# Nanobody design against a copper chaperone

The target is a copper chaperone from an Armatimonadota bacterium.

Target sequence: MSTTVTLKSPDIHCESCAKRVKDAAQGITGVTNVEVDIPAQTVQVEFDSPASAEAIASALEEAGFDVTECKS

Starting nanobody, numbered sequentially along the chain: EVQLVESGGGLVQPGGSLRLSCAASGRTRGISTIGWFRQAPGQEREFVALIGLFFGTTDYSDSAKGRFTISRDNAKNTVYLQMNSLKPEDTGVYFCAALGYRTLEFDYWGQGTQVTVSS

The structures and binding effects described here may be plausible, but all are computed and none is measured.

## CDR1 and the start of CDR2

The Thr33His swap in the nanobody's CDR1 scores about level with the starting design. Threonine only grazes target Glu54, which lies in a helix, whereas the larger histidine ring rests against it. The closer contact brings no clear benefit, and the starting design remains the current lead.

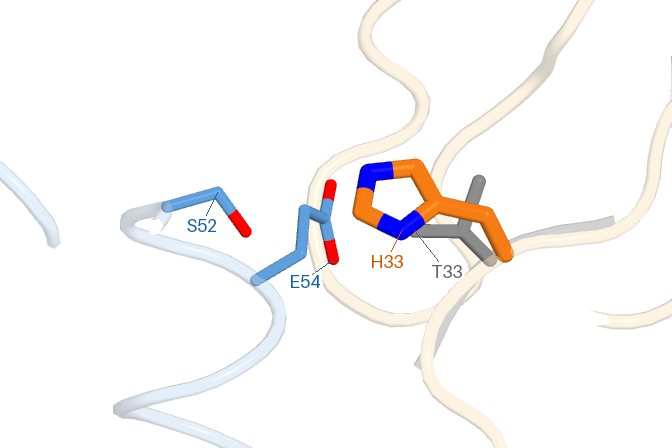
Thr33His beside target Ser52 and Glu54, with the old side chain in gray, the new one in orange and target residues in blue. Only one of the repeated predictions is pictured each time, with dashes for its possible hydrogen bonds; the text goes by what most predictions agree on, which may be fewer bonds.

Gly52Asn, in CDR2, scores far below the current lead. The glycine sits at the edge of contact with target Glu54, and with asparagine the nanobody cannot be placed reliably on the target. Glycine has no side chain and allows unusual backbone angles, so either crowding or loop strain could be responsible.

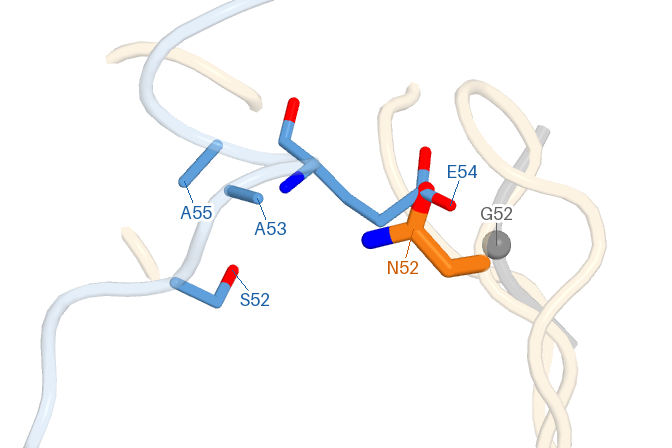
Gly52Asn laid onto the earlier design's pose, with target Ser52, Ala53, Glu54 and Ala55.

With Gly30Arg in CDR1, the modelled interface is about as good as before. Glycine lightly brushes target Ser58 and Glu62. Arginine could in principle pair with that glutamate, but it finds no lasting partner and is not kept.

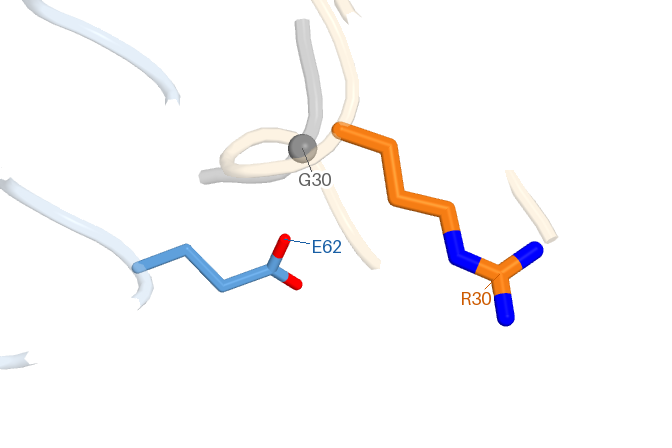
Gly30Arg with target Glu62.

The modelled interface deteriorates sharply with Gly52His. In place of glycine's faint contact with target Glu54, there is again no dependable pose. Two chemically different side chains now behave alike, which suggests a problem of space or backbone shape.

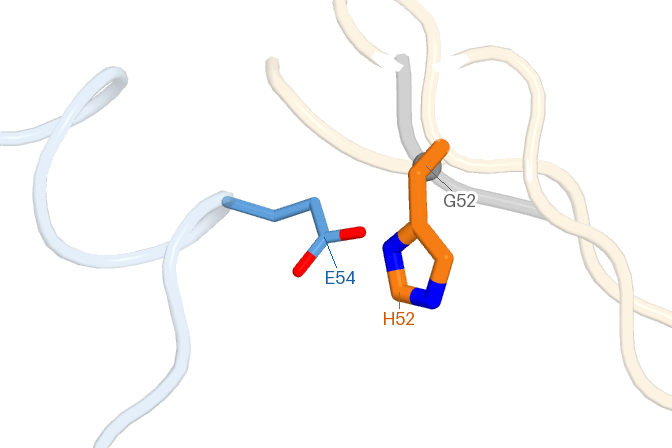
Gly52His with target Glu54.

Arg29His, in CDR1, scores on a par with the current lead. Arginine donates a hydrogen bond to the backbone of target Glu61, while the shorter histidine only just reaches target Glu62. That bond appears dispensable, though with nothing gained the arginine stays.

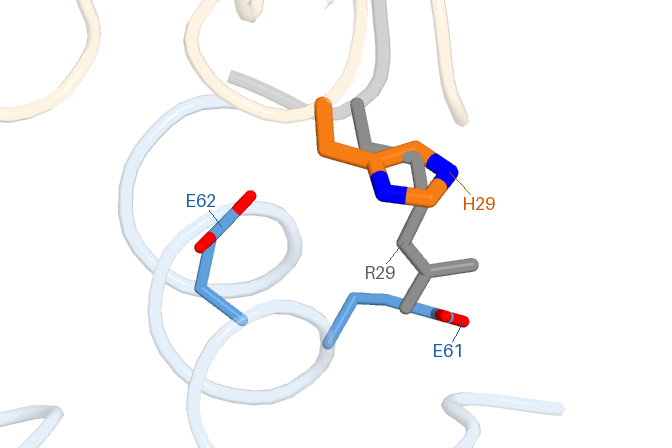
Arg29His with target Glu61 and Glu62.

With Ser32Met, also in CDR1, the modelled interface improves. Serine lies against target Glu54 alone, and the longer, flexible methionine also covers target Ala55, plausibly burying more nonpolar surface.

Other contacts shift too. The backbone of binder Gly30 gains a hydrogen bond to target Ser58, and binder Arg29 settles against target Glu61 and forms a salt bridge with target Asp66. Binder Phe55 loses touch with target Ala57 and Val67, as does binder Leu104 with target Pro50. This variant becomes the current lead.

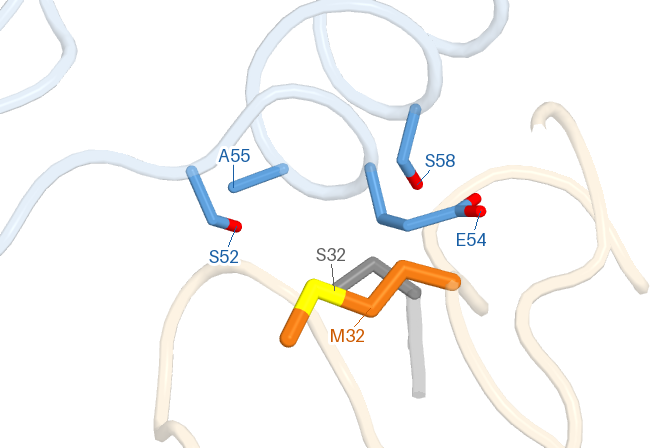
Ser32Met with target Ser52, Glu54, Ala55 and Ser58.

## Around target Glu54 and the binder's aromatic rings

Gly52Ser scores below the new lead. Where glycine hardly met target Glu54, serine presses against it and forms a hydrogen bond. However, the backbones of binder Gly30 and Ile31 lose their hydrogen bonds to target Ser58, and binder Phe55 leaves target Val5. Even a small side chain here seems to disturb the surrounding fit by more than its own bond repays.

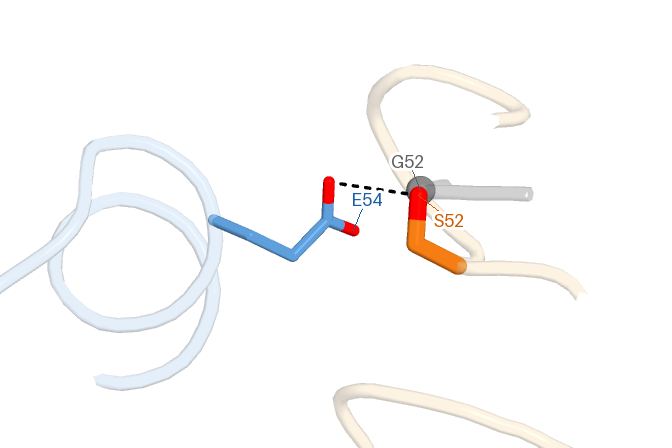
Gly52Ser with target Glu54.

The modelled interface deteriorates with Thr33Arg. In the current lead this threonine has no stable contact with the target, and arginine only skims target Ser52 and Glu54. No salt bridge forms, so the long, charged side chain may add bulk without any compensating interaction.

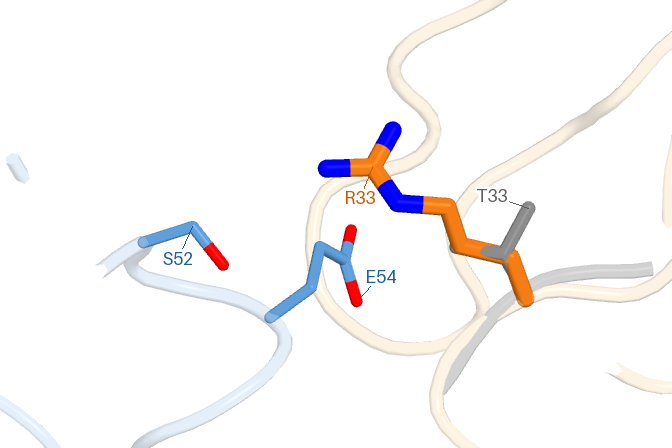
Thr33Arg with target Ser52 and Glu54.

Phe55Leu, in CDR2, scores far below the current lead. The phenylalanine covers a largely nonpolar patch made of target Val5, Leu7, Ala53, Glu54 and Cys70, and its backbone hydrogen-bonds to that glutamate. The leucine variant yields no trustworthy pose. Leucine is also hydrophobic, so the patch probably needs the reach and flat face of the ring.

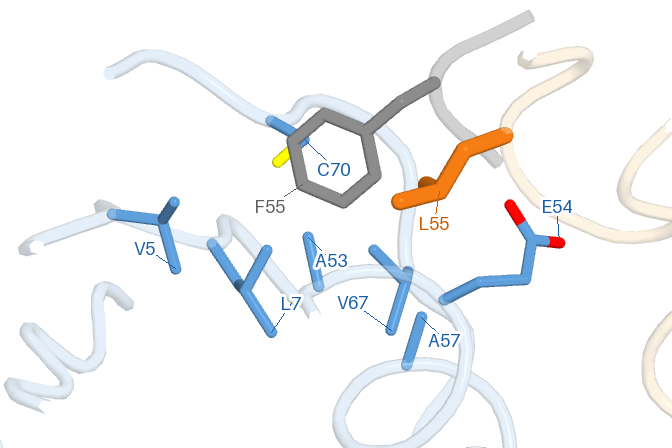
Phe55Leu with target Val5, Leu7, Ala53, Glu54, Ala57, Val67 and Cys70.

In CDR3, Tyr101Val makes the modelled interface deteriorate. Tyrosine stretches across target Ile28, Ala55, Ser58, Ala59 and Glu62, with a hydrogen bond to the last. Valine retains only target Ala55 and Ser58. Binder Arg102 picks up contact with target Glu62, but apparently cannot replace the coverage of the ring.

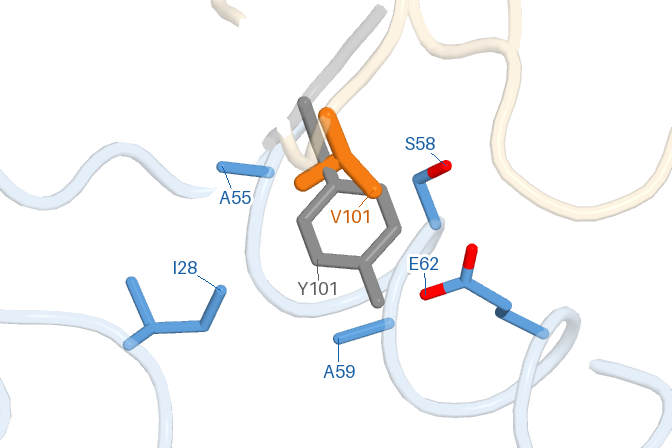
Tyr101Val with target Ile28, Ala55, Ser58, Ala59 and Glu62.

The CDR2 variant Phe54Tyr scores below the current lead. Both residues make a backbone hydrogen bond to target Glu54 and lie along target Glu54, Ala57, Ser58 and Glu61, but tyrosine gives up the contacts with target Val67 and Cys70. Its hydroxyl may be poorly suited to that nonpolar edge. A new salt bridge from binder Arg29 to target Glu61 does not make up the difference.

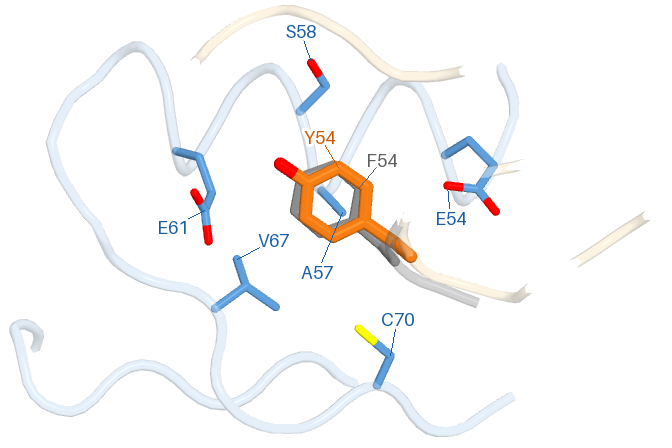
Phe54Tyr with target Glu54, Ala57, Ser58, Glu61, Val67 and Cys70.

## The first half of CDR3

Leu99Glu scores about the same as the current lead and is not carried forward. Neither residue holds a contact with the target. Elsewhere, binder Phe55 regains target Ala57 and Val67, and binder Leu104 regains target Pro50. In exchange, binder Arg29 lets go of target Glu61 and Asp66 as packing and salt-bridge partners, and binder Ile31 loses its backbone bond to target Ser58.

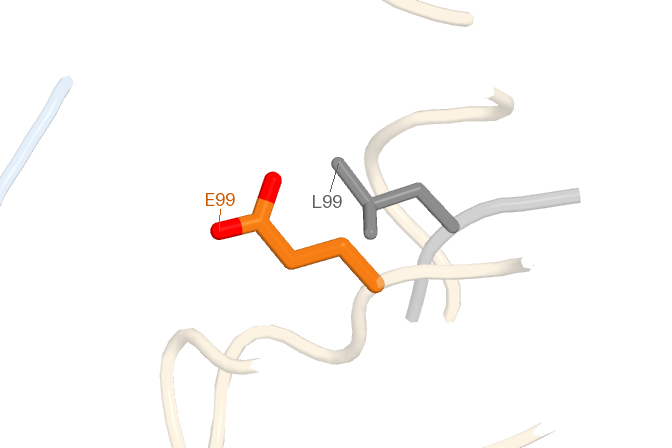
Leu99Glu, with no target residue near enough to be drawn.

Leu99Ala scores far above the current lead and takes its place, carrying Met32 with it. Like leucine, alanine has no steady hold on the target. Binder Phe55 recovers target Ala57 and Val67, and binder Leu104 meets target Ile28, while binder Arg29 and Ile31 lose the same contacts as with glutamate.

These shifts resemble those of Leu99Glu, so the contacts do not explain the size of the gain. One possibility is that a small side chain lets CDR3 settle in a way that neither larger residue permits.

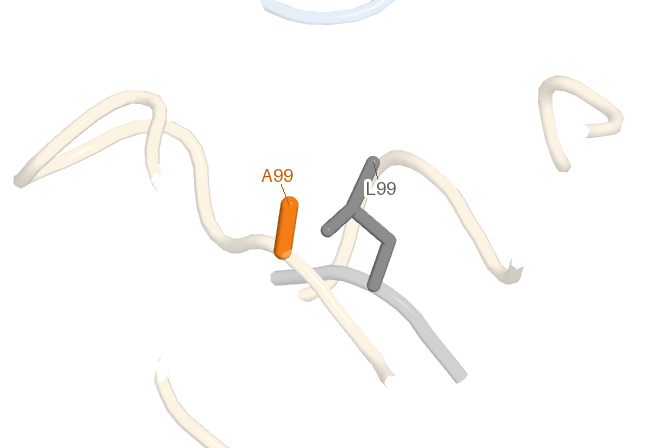
Leu99Ala, with no target residue near enough to be drawn.

With Tyr101Leu, the modelled interface deteriorates severely. In the current lead, tyrosine spans target Ala55, Ser58, Ala59 and Glu62 and hydrogen-bonds to that glutamate. With leucine, no convincing arrangement of the complex emerges. Together with the valine result, this suggests that a branched aliphatic group is a poor substitute for a broad ring against the helix.

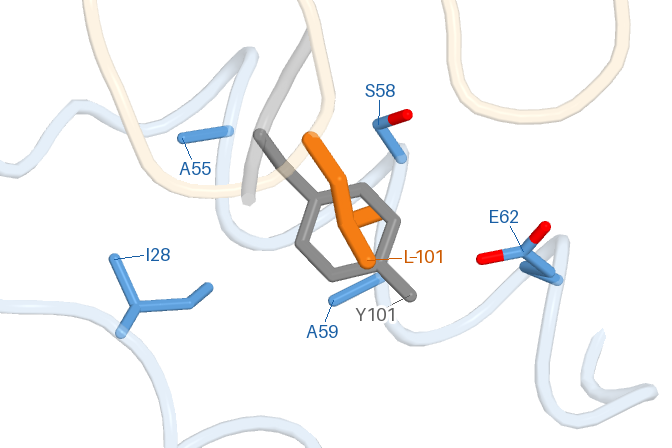
Tyr101Leu laid onto the earlier design's pose, with target Ile28, Ala55, Ser58, Ala59 and Glu62.

## Along the target helix

Gly52Leu scores far below the current lead. Leucine leans on target Glu54, which glycine scarcely reached. Binder Arg29 gains contacts with target Glu61 and Asp66, and binder Phe54 with target Val67. Yet target Ser58 loses both its hydrogen bond to binder Gly30 and its contact with binder Phe54, and binder Phe55 leaves target Ala57. Every replacement tried for this glycine does harm, and the smallest does least, consistent with a cramped site.

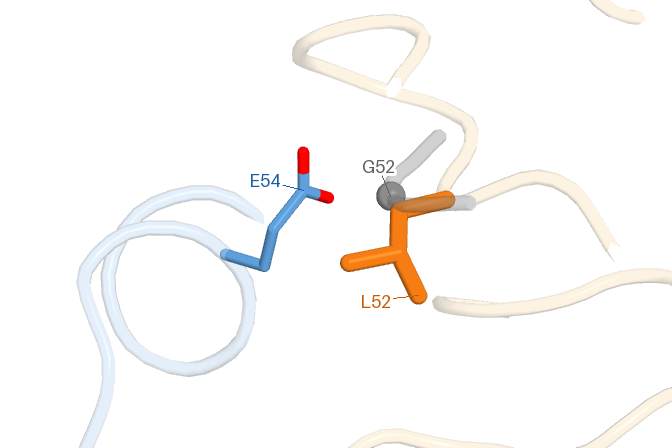
Gly52Leu with target Glu54.

Back in CDR1, the modelled interface deteriorates greatly with Met32Ile. Isoleucine touches target Glu54 and Ala55 just as methionine does. However, the backbone bonds from binder Gly30 to target Ser58 and from binder Leu53 to target Glu54 disappear, as does the contact of binder Phe55 with target Val67.

A salt bridge from binder Arg29 to target Glu62 and a contact from binder Tyr101 to target Ile28 do not compensate. Isoleucine branches right next to the backbone, which may push the neighbouring loops out of position.

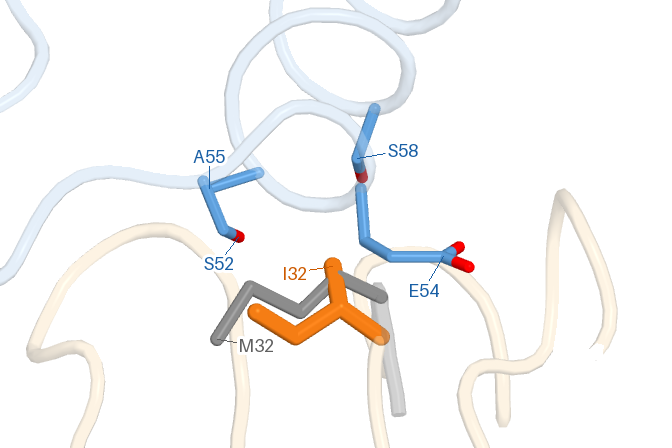
Met32Ile with target Ser52, Glu54, Ala55 and Ser58.

Met32Tyr scores above the current lead. Tyrosine also rests on target Glu54 and Ala55, but now binder Thr57 comes against that glutamate and makes a backbone hydrogen bond to it, while binder Tyr101 reaches target Ile28. Like methionine, tyrosine is unbranched at its first side-chain carbon, so it may supply bulk without crowding the backbone. The variant, which retains Ala99, becomes the current lead.

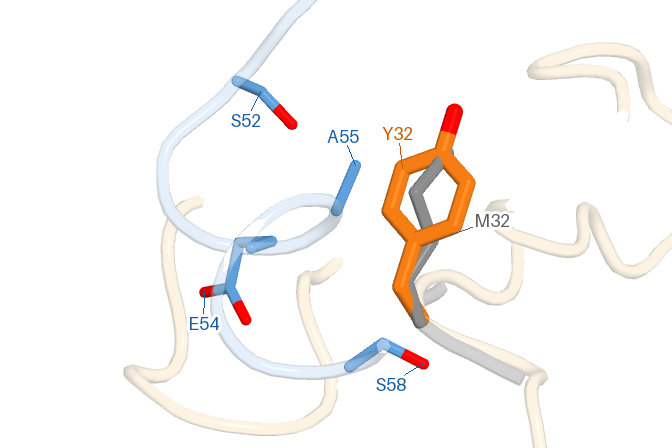
Met32Tyr with target Ser52, Glu54, Ala55 and Ser58.

Tyr101Phe scores roughly level with the current lead. Phenylalanine covers the same target residues, Ile28, Ala55, Ser58, Ala59 and Glu62, and lacks only the hydrogen bond to the glutamate. The ring therefore seems to matter much more than the hydroxyl. Tyrosine is retained.

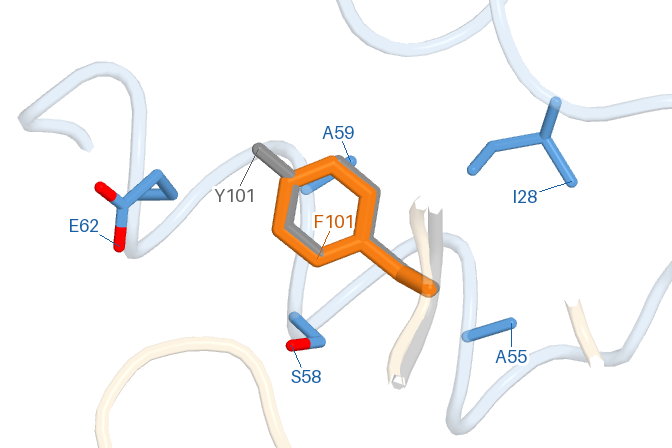
Tyr101Phe with target Ile28, Ala55, Ser58, Ala59 and Glu62.

## The interface as a whole

The best design overall carries Ser32Tyr and Leu99Ala. It scores far above the starting nanobody, and its interface is predicted with confidence.

Final sequence: EVQLVESGGGLVQPGGSLRLSCAASGRTRGIYTIGWFRQAPGQEREFVALIGLFFGTTDYSDSAKGRFTISRDNAKNTVYLQMNSLKPEDTGVYFCAAAGYRTLEFDYWGQGTQVTVSS

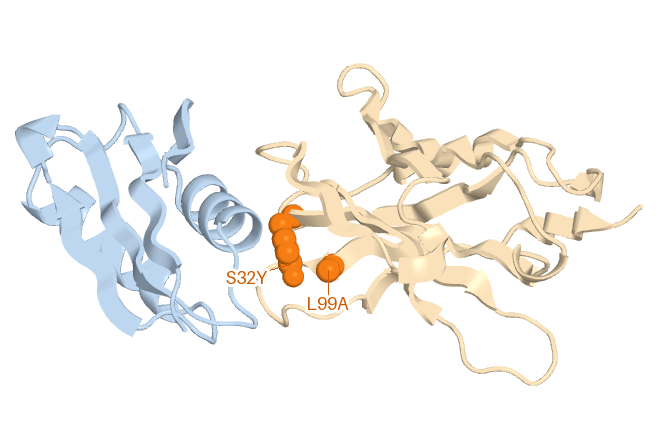
The final complex, with the target in pale blue, the binder in pale orange and the changed side chains, Tyr32 and Ala99, as orange spheres.

The predictions favor a binder that surrounds target Glu54 with backbone hydrogen bonds and lays aromatic rings along its helix. CDR2 supplies those bonds through binder Leu53 to Thr57, and binder Gly30 adds one to target Ser58.

Among the residues tried, phenylalanine is preferred at binder position 54, on the helix, and at 55, which extends to target Leu7, Val67 and Cys70. Binder position 101 calls for tyrosine or phenylalanine between target Ile28 and the helix. Binder position 32 does best with tyrosine, followed by methionine, over target Glu54 and Ala55. Two binder positions with little or no direct contact are best kept small: glycine at 52 and alanine at 99.

In the binder, the predictions argue against adding a side chain at 52, and against isoleucine at 32, arginine at 33, a hydroxyl on the ring at 54, and aliphatic replacements for the rings at 55 and 101. None of the added charges helps, and new salt bridges from binder Arg29 do not offset lost packing or backbone bonds in the variants that score lower.